Designing a nanobody against a RelE/ParE family toxin

Target, a type II toxin-antitoxin system toxin from an unclassified Zunongwangia: MAFKILITTEAKVDIAEGVEWYEDKSAGLGEKFLQDLDLQLNYISRFPEHFQTRDTGFREIGLDKFPYVIVYVFKSNNVIILAVFNTYQDPTKKP

Starting nanobody (VHH): EVQLVESGGGVVQPGGSLRLSCVASRIKFPLRMMAWYRQTPGNQRDWLATILLGGSTEYADSVKGRFTVSRDNAKNTVYLQMNSLRPEDTALYYCRDVLRDYWGQGTLVTVSS

Predicted complex (target, then binder):
Amino acid sequence: MAFKILITTEAKVDIAEGVEWYEDKSAGLGEKFLQDLDLQLNYISRFPEHFQTRDTGFREIGLDKFPYVIVYVFKSNNVIILAVFNTYQDPTKKP
Amino acid sequence: EVQLVESGGGVVQPGGSLRLSCVASRIKFPLRMMAWYRQTPGNQRDWLATILLGGSTEYADSVKGRFTVSRDNAKNTVYLQMNSLRPEDTALYYCRDVLRDYWGQGTLVTVSS
Repeated sequence: MAFKILITTEAKVDIAEGVEWYEDKSAGLGEKFLQDLDLQLNYISRFPEHFQTRDTGFREIGLDKFPYVIVYVFKSNNVIILAVFNTYQDPTKKP
Repeated sequence: EVQLVESGGGVVQPGGSLRLSCVASRIKFPLRMMAWYRQTPGNQRDWLATILLGGSTEYADSVKGRFTVSRDNAKNTVYLQMNSLRPEDTALYYCRDVLRDYWGQGTLVTVSS
């Protein structure tokens, strides 16, 4: 059984920006980014609770080939995608 | 390098309210995930609430219904409204830019009669 995926406006913008970023780097790379994303969305649509809630209250699944995470919650039998973040933008340590 | 400064802490009686502020400066990237934590001496920091740039929030069960996180993106400020305060809420309260793992210095909240 696969649960419904709901994507917020913020997450849609994140995805679009990621696609644009990679396509600007190399033609076709944006498409590969989307393929990786779709693979992870398919996984959490079937196993939404496989990844535990983090110390932020959200769940996360990383992309396989790209340095991004999908931030989501599972509520009322829906998988709600809240953001798609690049994990390498600013990897600085706690001050 | 982002700088986070908490304020609004103080001494309040049980049942009272406080509003904490976290003002961010020196911002080079959007503050996509901001969170509040608290710490008592000898213990790990406890997560309380998180707010995303788009406004989505999550709360720890221990504060759900009493605390509200909000943000004013024009002012680069995140707030924690704390209502129905109890003595066990006494702690040093921190805000955090989660993705960059930057922390403020903390603001002390004391709930006592």

The site spans target strands bearing Phe58, Glu60, Val71, Lys75, Leu82 and Phe85, the loop from Arg54 to Gly57, a loop around Gln89, and Glu10 on a helix. Numbering is sequential along each chain, not by an antibody scheme. All structures and binding effects here are computed; none is measured.

Each variant makes swaps in the working design, the best nanobody so far, and is compared with it. Swapped residues are always the binder's, and the partners they touch are the target's.

1. Binder Leu52 in CDR2 packs against target Phe58 and Leu82, which Ser56 only grazes; Leu99 in CDR3 rests on Phe85. If we introduce L52Q, S56T and L99Y, should the binder improve? Prediction: no, expect a decline. Gln52 hydrogen-bonds to the Leu82 backbone but leaves Phe58, Thr56 packs on both, and Tyr99 keeps Phe85. Binder Arg32 and Met33 lose Phe85, which may outweigh the gains.

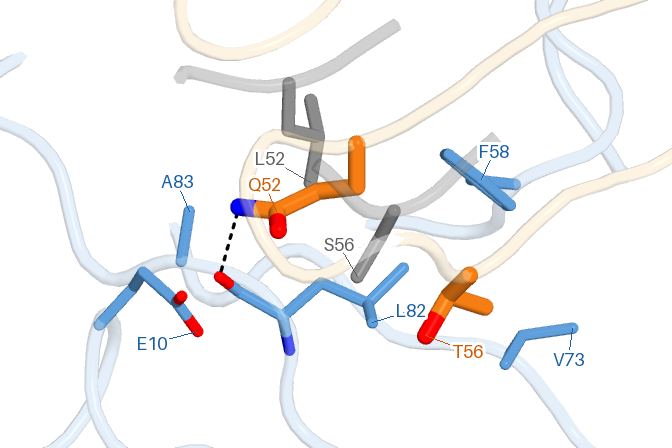
L52Q and S56T near target Glu10, Phe58 and Leu82, with old side chains gray, new ones orange and target residues blue. Throughout, dashed lines are the polar contacts of just the one model drawn; the discussion ignores those that don't recur across predictions.

2. Binder Glu58 in CDR2 lies against target Gly57 and Phe58 and forms a salt bridge with Lys75. Is E58D bad news for binding? Prediction: yes, binding suffers badly. Asp58 keeps only Phe58. It has the same charge but is one carbon shorter, probably too short to reach Lys75.

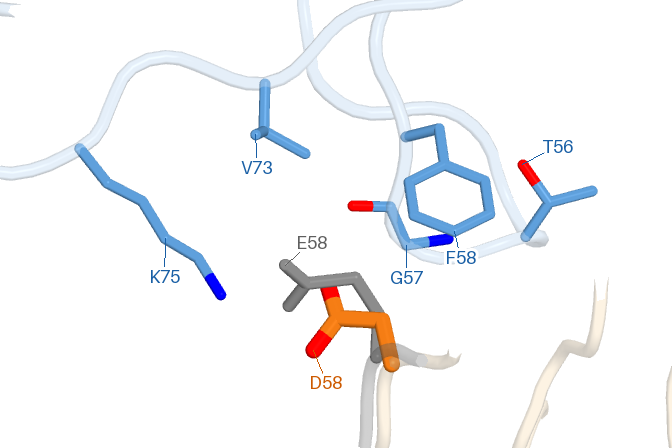
E58D with target Gly57, Phe58 and Lys75.

3. Binder Arg32 in CDR1 pairs with target Asp14 and touches Phe85; Leu52 covers Phe58 and Leu82. How would you describe the impact of R32I with L52V? Prediction: strongly negative. The complex cannot be modelled reliably, so there are no contacts to read. Both shorter, branched side chains may fit poorly.

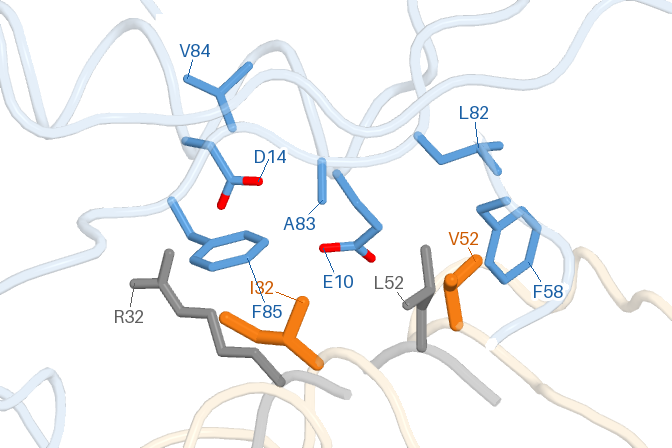
R32I and L52V with target Asp14, Phe58, Leu82 and Phe85.

4. In CDR3, binder Val98 sits on target Thr56, while Asp101 and Tyr102 have no lasting partners. Do V98Y, D101W and Y102W weaken or strengthen binding? Prediction: they weaken it greatly. Tyr98 adds Phe85 packing and a hydrogen bond to Glu60, and Trp101 meets Lys93. These gains do not explain the loss; the bulky rings may strain the loop.

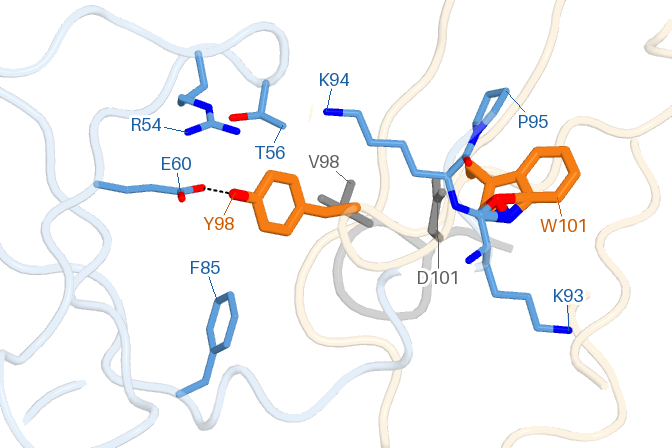
V98Y and D101W with target Thr56, Glu60, Phe85 and Lys93.

5. Binder Arg32 contacts target Asp14 and Phe85, Met33 packs on Thr56, Val71 and Phe85, and Leu53 brushes Glu10. Is the combination R32L, M33Y and L53Y an upgrade? Prediction: no, a downgrade. Leu32 keeps Phe85 without the salt bridge, Tyr33 adds hydrogen bonds to Thr56 and Glu60, and Tyr53 has no stable partner. No single swap can be blamed.

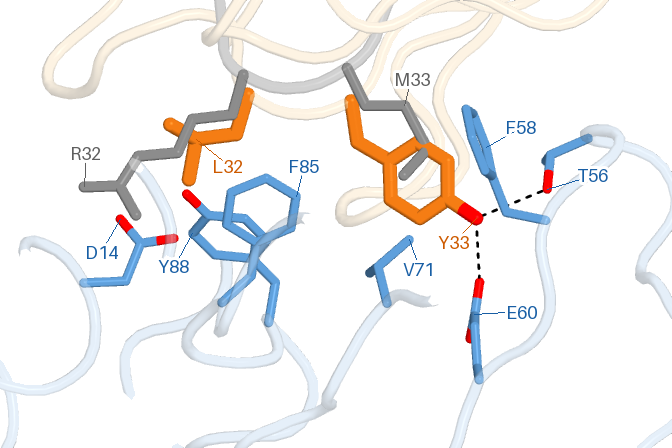
M33Y and R32L with target Asp14, Thr56, Glu60 and Phe85.

6. Binder Arg32 still bridges to target Asp14 and leans on Phe85. With R32K alone, should we expect improvement? Prediction: yes, improvement expected. Lys32 keeps Phe85 but loses the salt bridge, so the contacts do not explain the gain. Perhaps the slimmer chain fits more easily. R32K joins the working design.

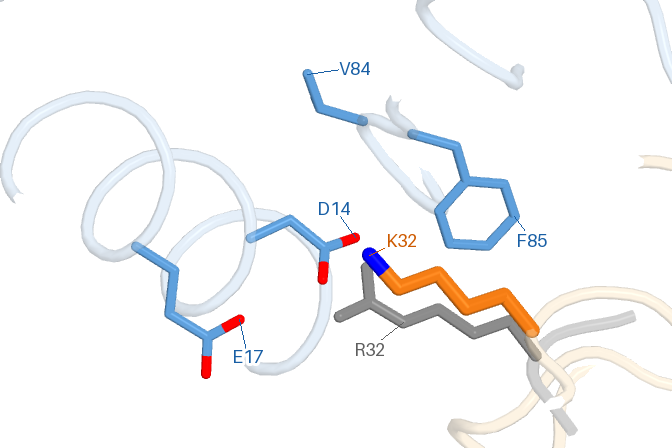
R32K with target Asp14 and Phe85.

7. Binder Phe29 in CDR1 lies along target Gln89, Asp90 and Pro91. Does F29Y hurt? Prediction: yes, binding suffers. Tyr29 retains only Gln89; its hydroxyl may shift the ring in this setting.

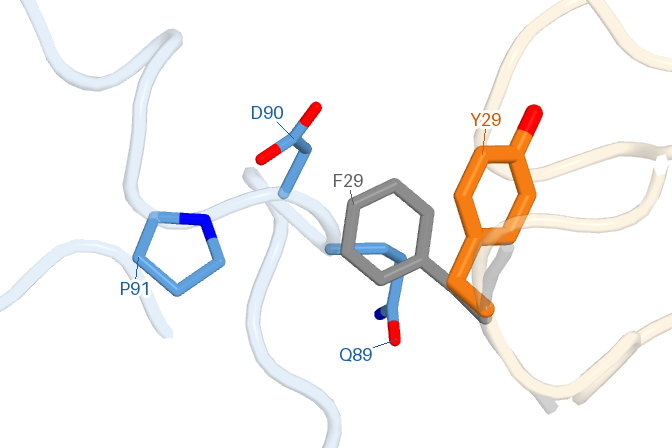
F29Y with target Gln89, Asp90 and Pro91.

8. Binder Phe29 touches that same target loop, and Leu52 touches Phe58 and Leu82. What is the impact of F29S with L52H? Prediction: strongly negative. Ser29 loses contact, while His52 leaves Phe58 for Thr8 and Glu10 and hydrogen-bonds to the Leu82 backbone. The nanobody shifts, pulling its Lys32 and Met33 off target Phe85. As in variant 1, a polar residue at 52 may suit this hydrophobic patch poorly.

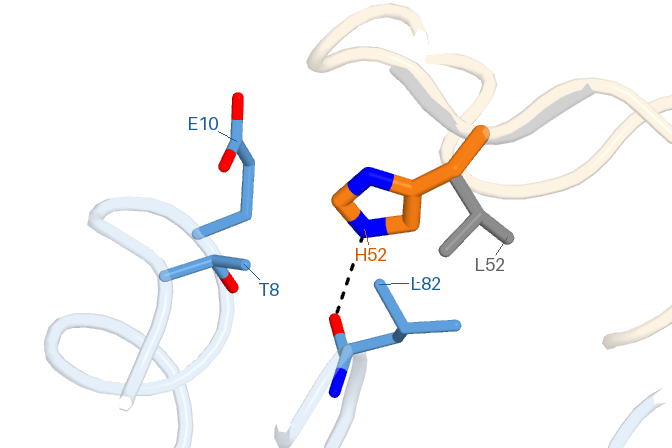
L52H with target Thr8, Glu10 and Leu82, the old binder overlaid on the new pose.

9. Binder Thr57 skims target Phe58, Glu58 pairs with Lys75, and Arg96 in CDR3 pairs with Asp55. Do T57R, E58D and R96S strengthen or weaken binding? Prediction: they weaken it. Arg57 adds nothing, and both salt bridges disappear, a likely cause. The contacts do not show why the drop is milder than in variant 2.

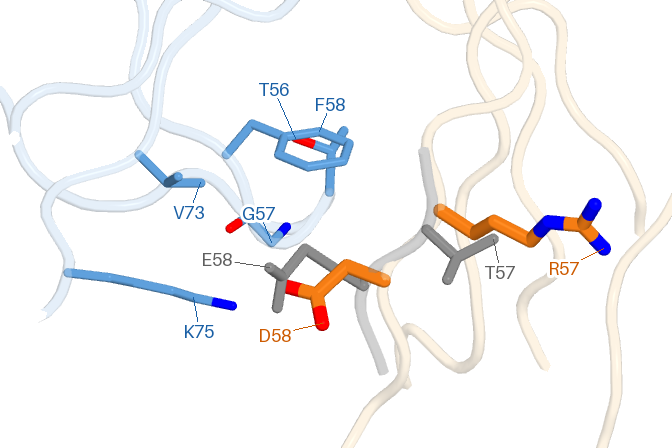
E58D and T57R with target Gly57, Phe58 and Lys75.

10. Binder Phe29 lies on the target's Gln89 loop, Leu52 packs on Phe58 and Leu82, and Ser56 grazes that pair. Are F29E, L52V and S56K an upgrade? Prediction: no, a major downgrade. Glu29 only brushes Pro91, and Val52 loses Leu82, which Lys56 now touches. Valine may be too short to span the patch, and lysine brings charge to a nonpolar surface.

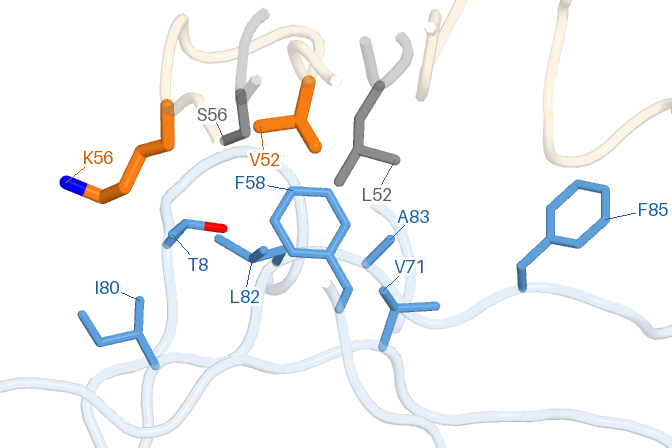
L52V and S56K with target Phe58 and Leu82.

11. Binder Met34 and Leu53 have no lasting partners, and Ser56 sits loosely by target Phe58 and Leu82. If we introduce M34I, L53Y and S56A, should the binder improve? Prediction: yes, improvement expected. Ala56 packs on Leu82, a natural partner for a methyl group, though binder Met33 loses target Val71. Ile34 and Tyr53 stay off the target but could shape the loops, so credit cannot be assigned. All three are carried forward.

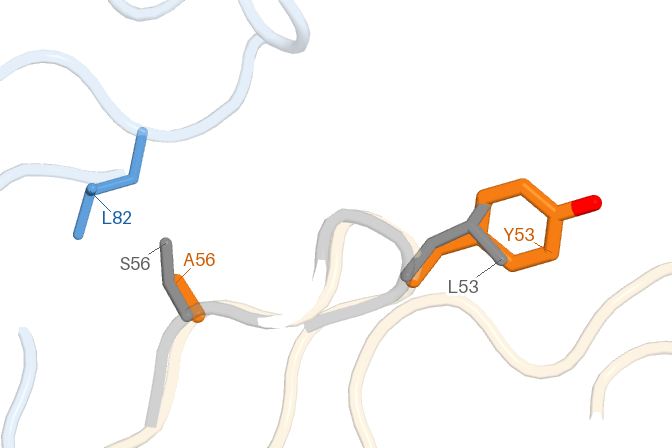
S56A and L53Y with target Leu82.

12. Binder Phe29 now only grazes target Asp90, while Lys32 and Leu99 rest on Phe85. Are F29G, K32R and L99Y bad news? Prediction: yes, binding suffers. Gly29 touches nothing, Arg32 regains Asp14, and Tyr99 hydrogen-bonds to Glu60 and adds packing on Val69 and Val71. The richer contacts leave the decline unexplained.

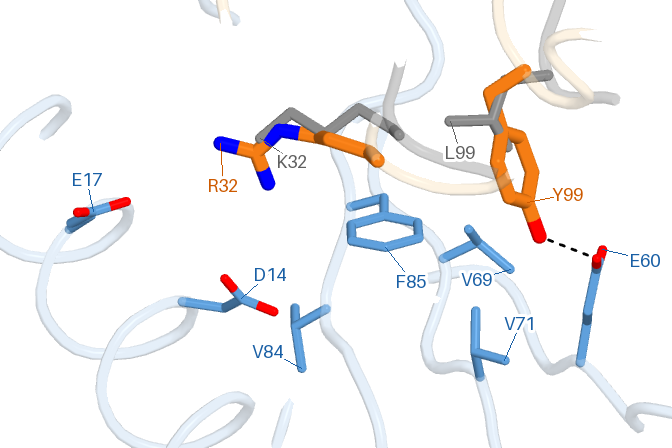
L99Y and K32R with target Asp14, Glu60, Val69, Val71 and Phe85.

13. Binder Phe29 brushes target Asp90, and Arg100 in CDR3 packs on Gln89. What is the impact of F29Y with R100S? Prediction: negligible, most likely. Tyr29 covers Gln89, Asp90 and Pro91, while Ser100 lets go. The changes may cancel, and the working design stays.

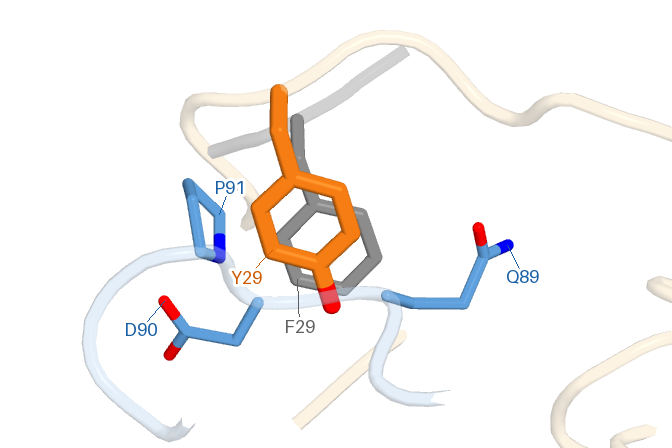
F29Y with target Gln89, Asp90 and Pro91.

14. Binder Thr50 in CDR2 hydrogen-bonds to the backbone of target Thr56 and packs on Phe58; Ala56 touches Leu82, and Arg100 touches Gln89. Do T50Y, A56I and R100Q weaken or strengthen binding? Prediction: they weaken it greatly. No trustworthy binding arrangement emerges. Crowding by tyrosine in threonine's small space is plausible but unproven.

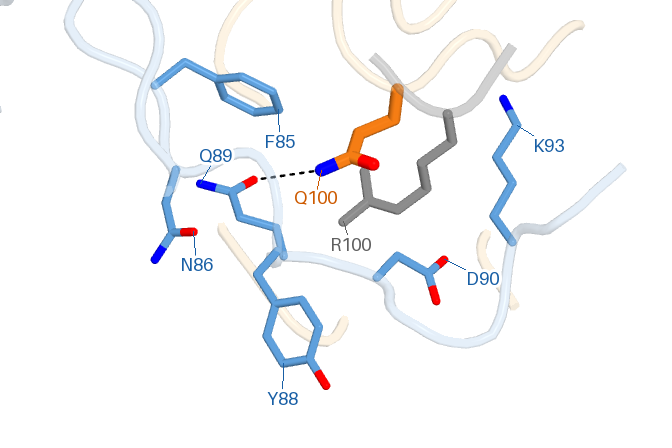
R100Q with target Phe85, Gln89 and Asp90.

15. Binder Lys32 rests on target Phe85. Is K32R alone an upgrade? Prediction: no, a downgrade. Arg32 keeps Phe85 and this time forms no salt bridge. With variant 6, this points to a preference for lysine, and it may partly explain variant 12.

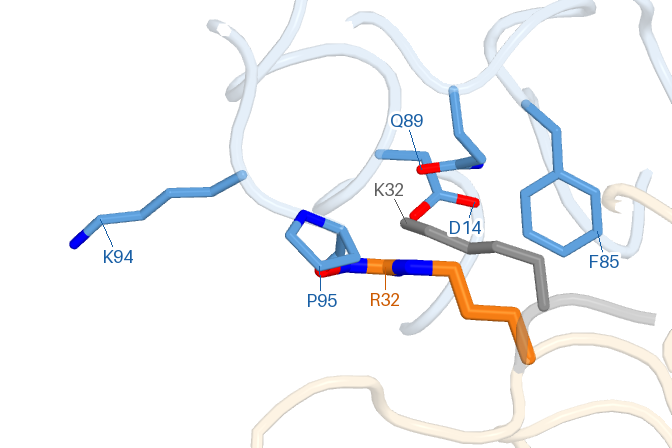
K32R with target Asp14 and Phe85.

16. Binder Phe29 skims target Asp90, and Met33 packs on Thr56 and Phe58. With F29G and M33Y, should we expect improvement? Prediction: yes, improvement expected. Gly29 makes no contact. Tyr33 packs on Thr56, Glu60, Val71 and Phe85 and hydrogen-bonds to Thr56 and Glu60, its ring and hydroxyl suiting this mixed surface. It is the likelier contributor, but neither swap is tested alone, and each also appears in a losing variant. Both are kept.

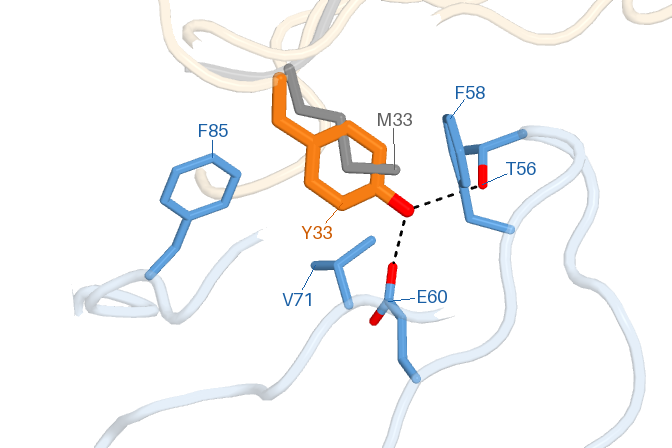
M33Y with target Thr56, Glu60, Val71 and Phe85.

17. Binder Lys32 and Leu99 touch target Phe85, and Arg96 pairs with Asp55 despite the like-charged Arg54 nearby. Are K32F, R96H and L99Q bad news? Prediction: yes, binding suffers badly. Phe32 keeps Phe85, His96 loses the salt bridge, and Gln99 trades Phe85 for a hydrogen bond to the Asn86 backbone. Losing both charge pairing and hydrophobic packing probably matters.

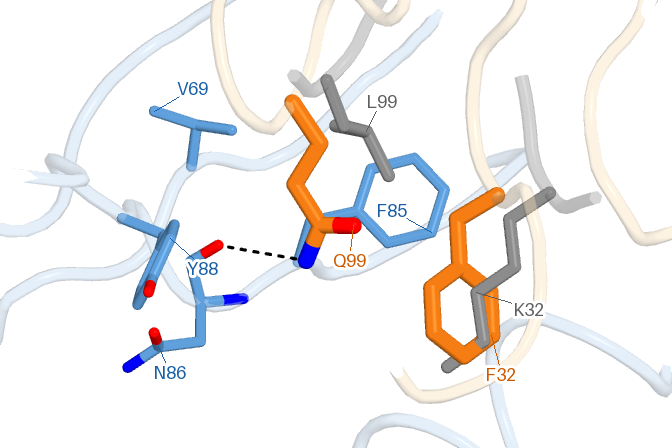
L99Q and K32F with target Phe85 and Asn86.

The best design is variant 16, which carries F29G, R32K, M33Y, M34I, L53Y and S56A. It has a confidently modelled interface and is predicted to bind far better than the start.

Final nanobody: EVQLVESGGGVVQPGGSLRLSCVASRIKGPLKYIAWYRQTPGNQRDWLATILYGGATEYADSVKGRFTVSRDNAKNTVYLQMNSLRPEDTALYYCRDVLRDYWGQGTLVTVSS

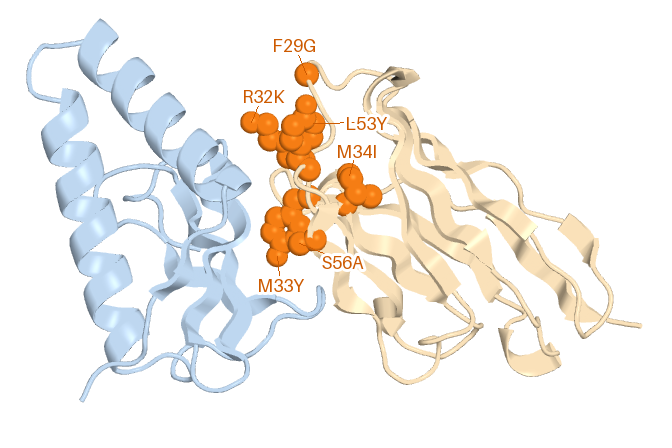
The final complex, target pale blue and binder pale orange, with side chains that differ from the start as orange spheres.

What does this target want? The predictions favor hydrophobic cover for its strands: binder Leu52 on target Phe58, Val71 and Leu82, a small Ala56 on Leu82, and Leu99 and Lys32 on Phe85. Binder Tyr33 adds a ring there and a hydroxyl for target Thr56 and Glu60. They also favor long charged side chains, binder Glu58 for target Lys75 and, less certainly, Arg96 for Asp55. Binder Tyr37 and Thr50 hydrogen-bond to the backbone of the target's Asp55 loop, with Trp47 and Val98 packed alongside.

The predictions argue against aspartate at binder position 58 and arginine at 32. Evidence from combined swaps also discourages shorter or polar residues at 52, tyrosine at 50 and extra aromatic bulk in CDR3. Added contacts alone are a poor guide to predicted binding.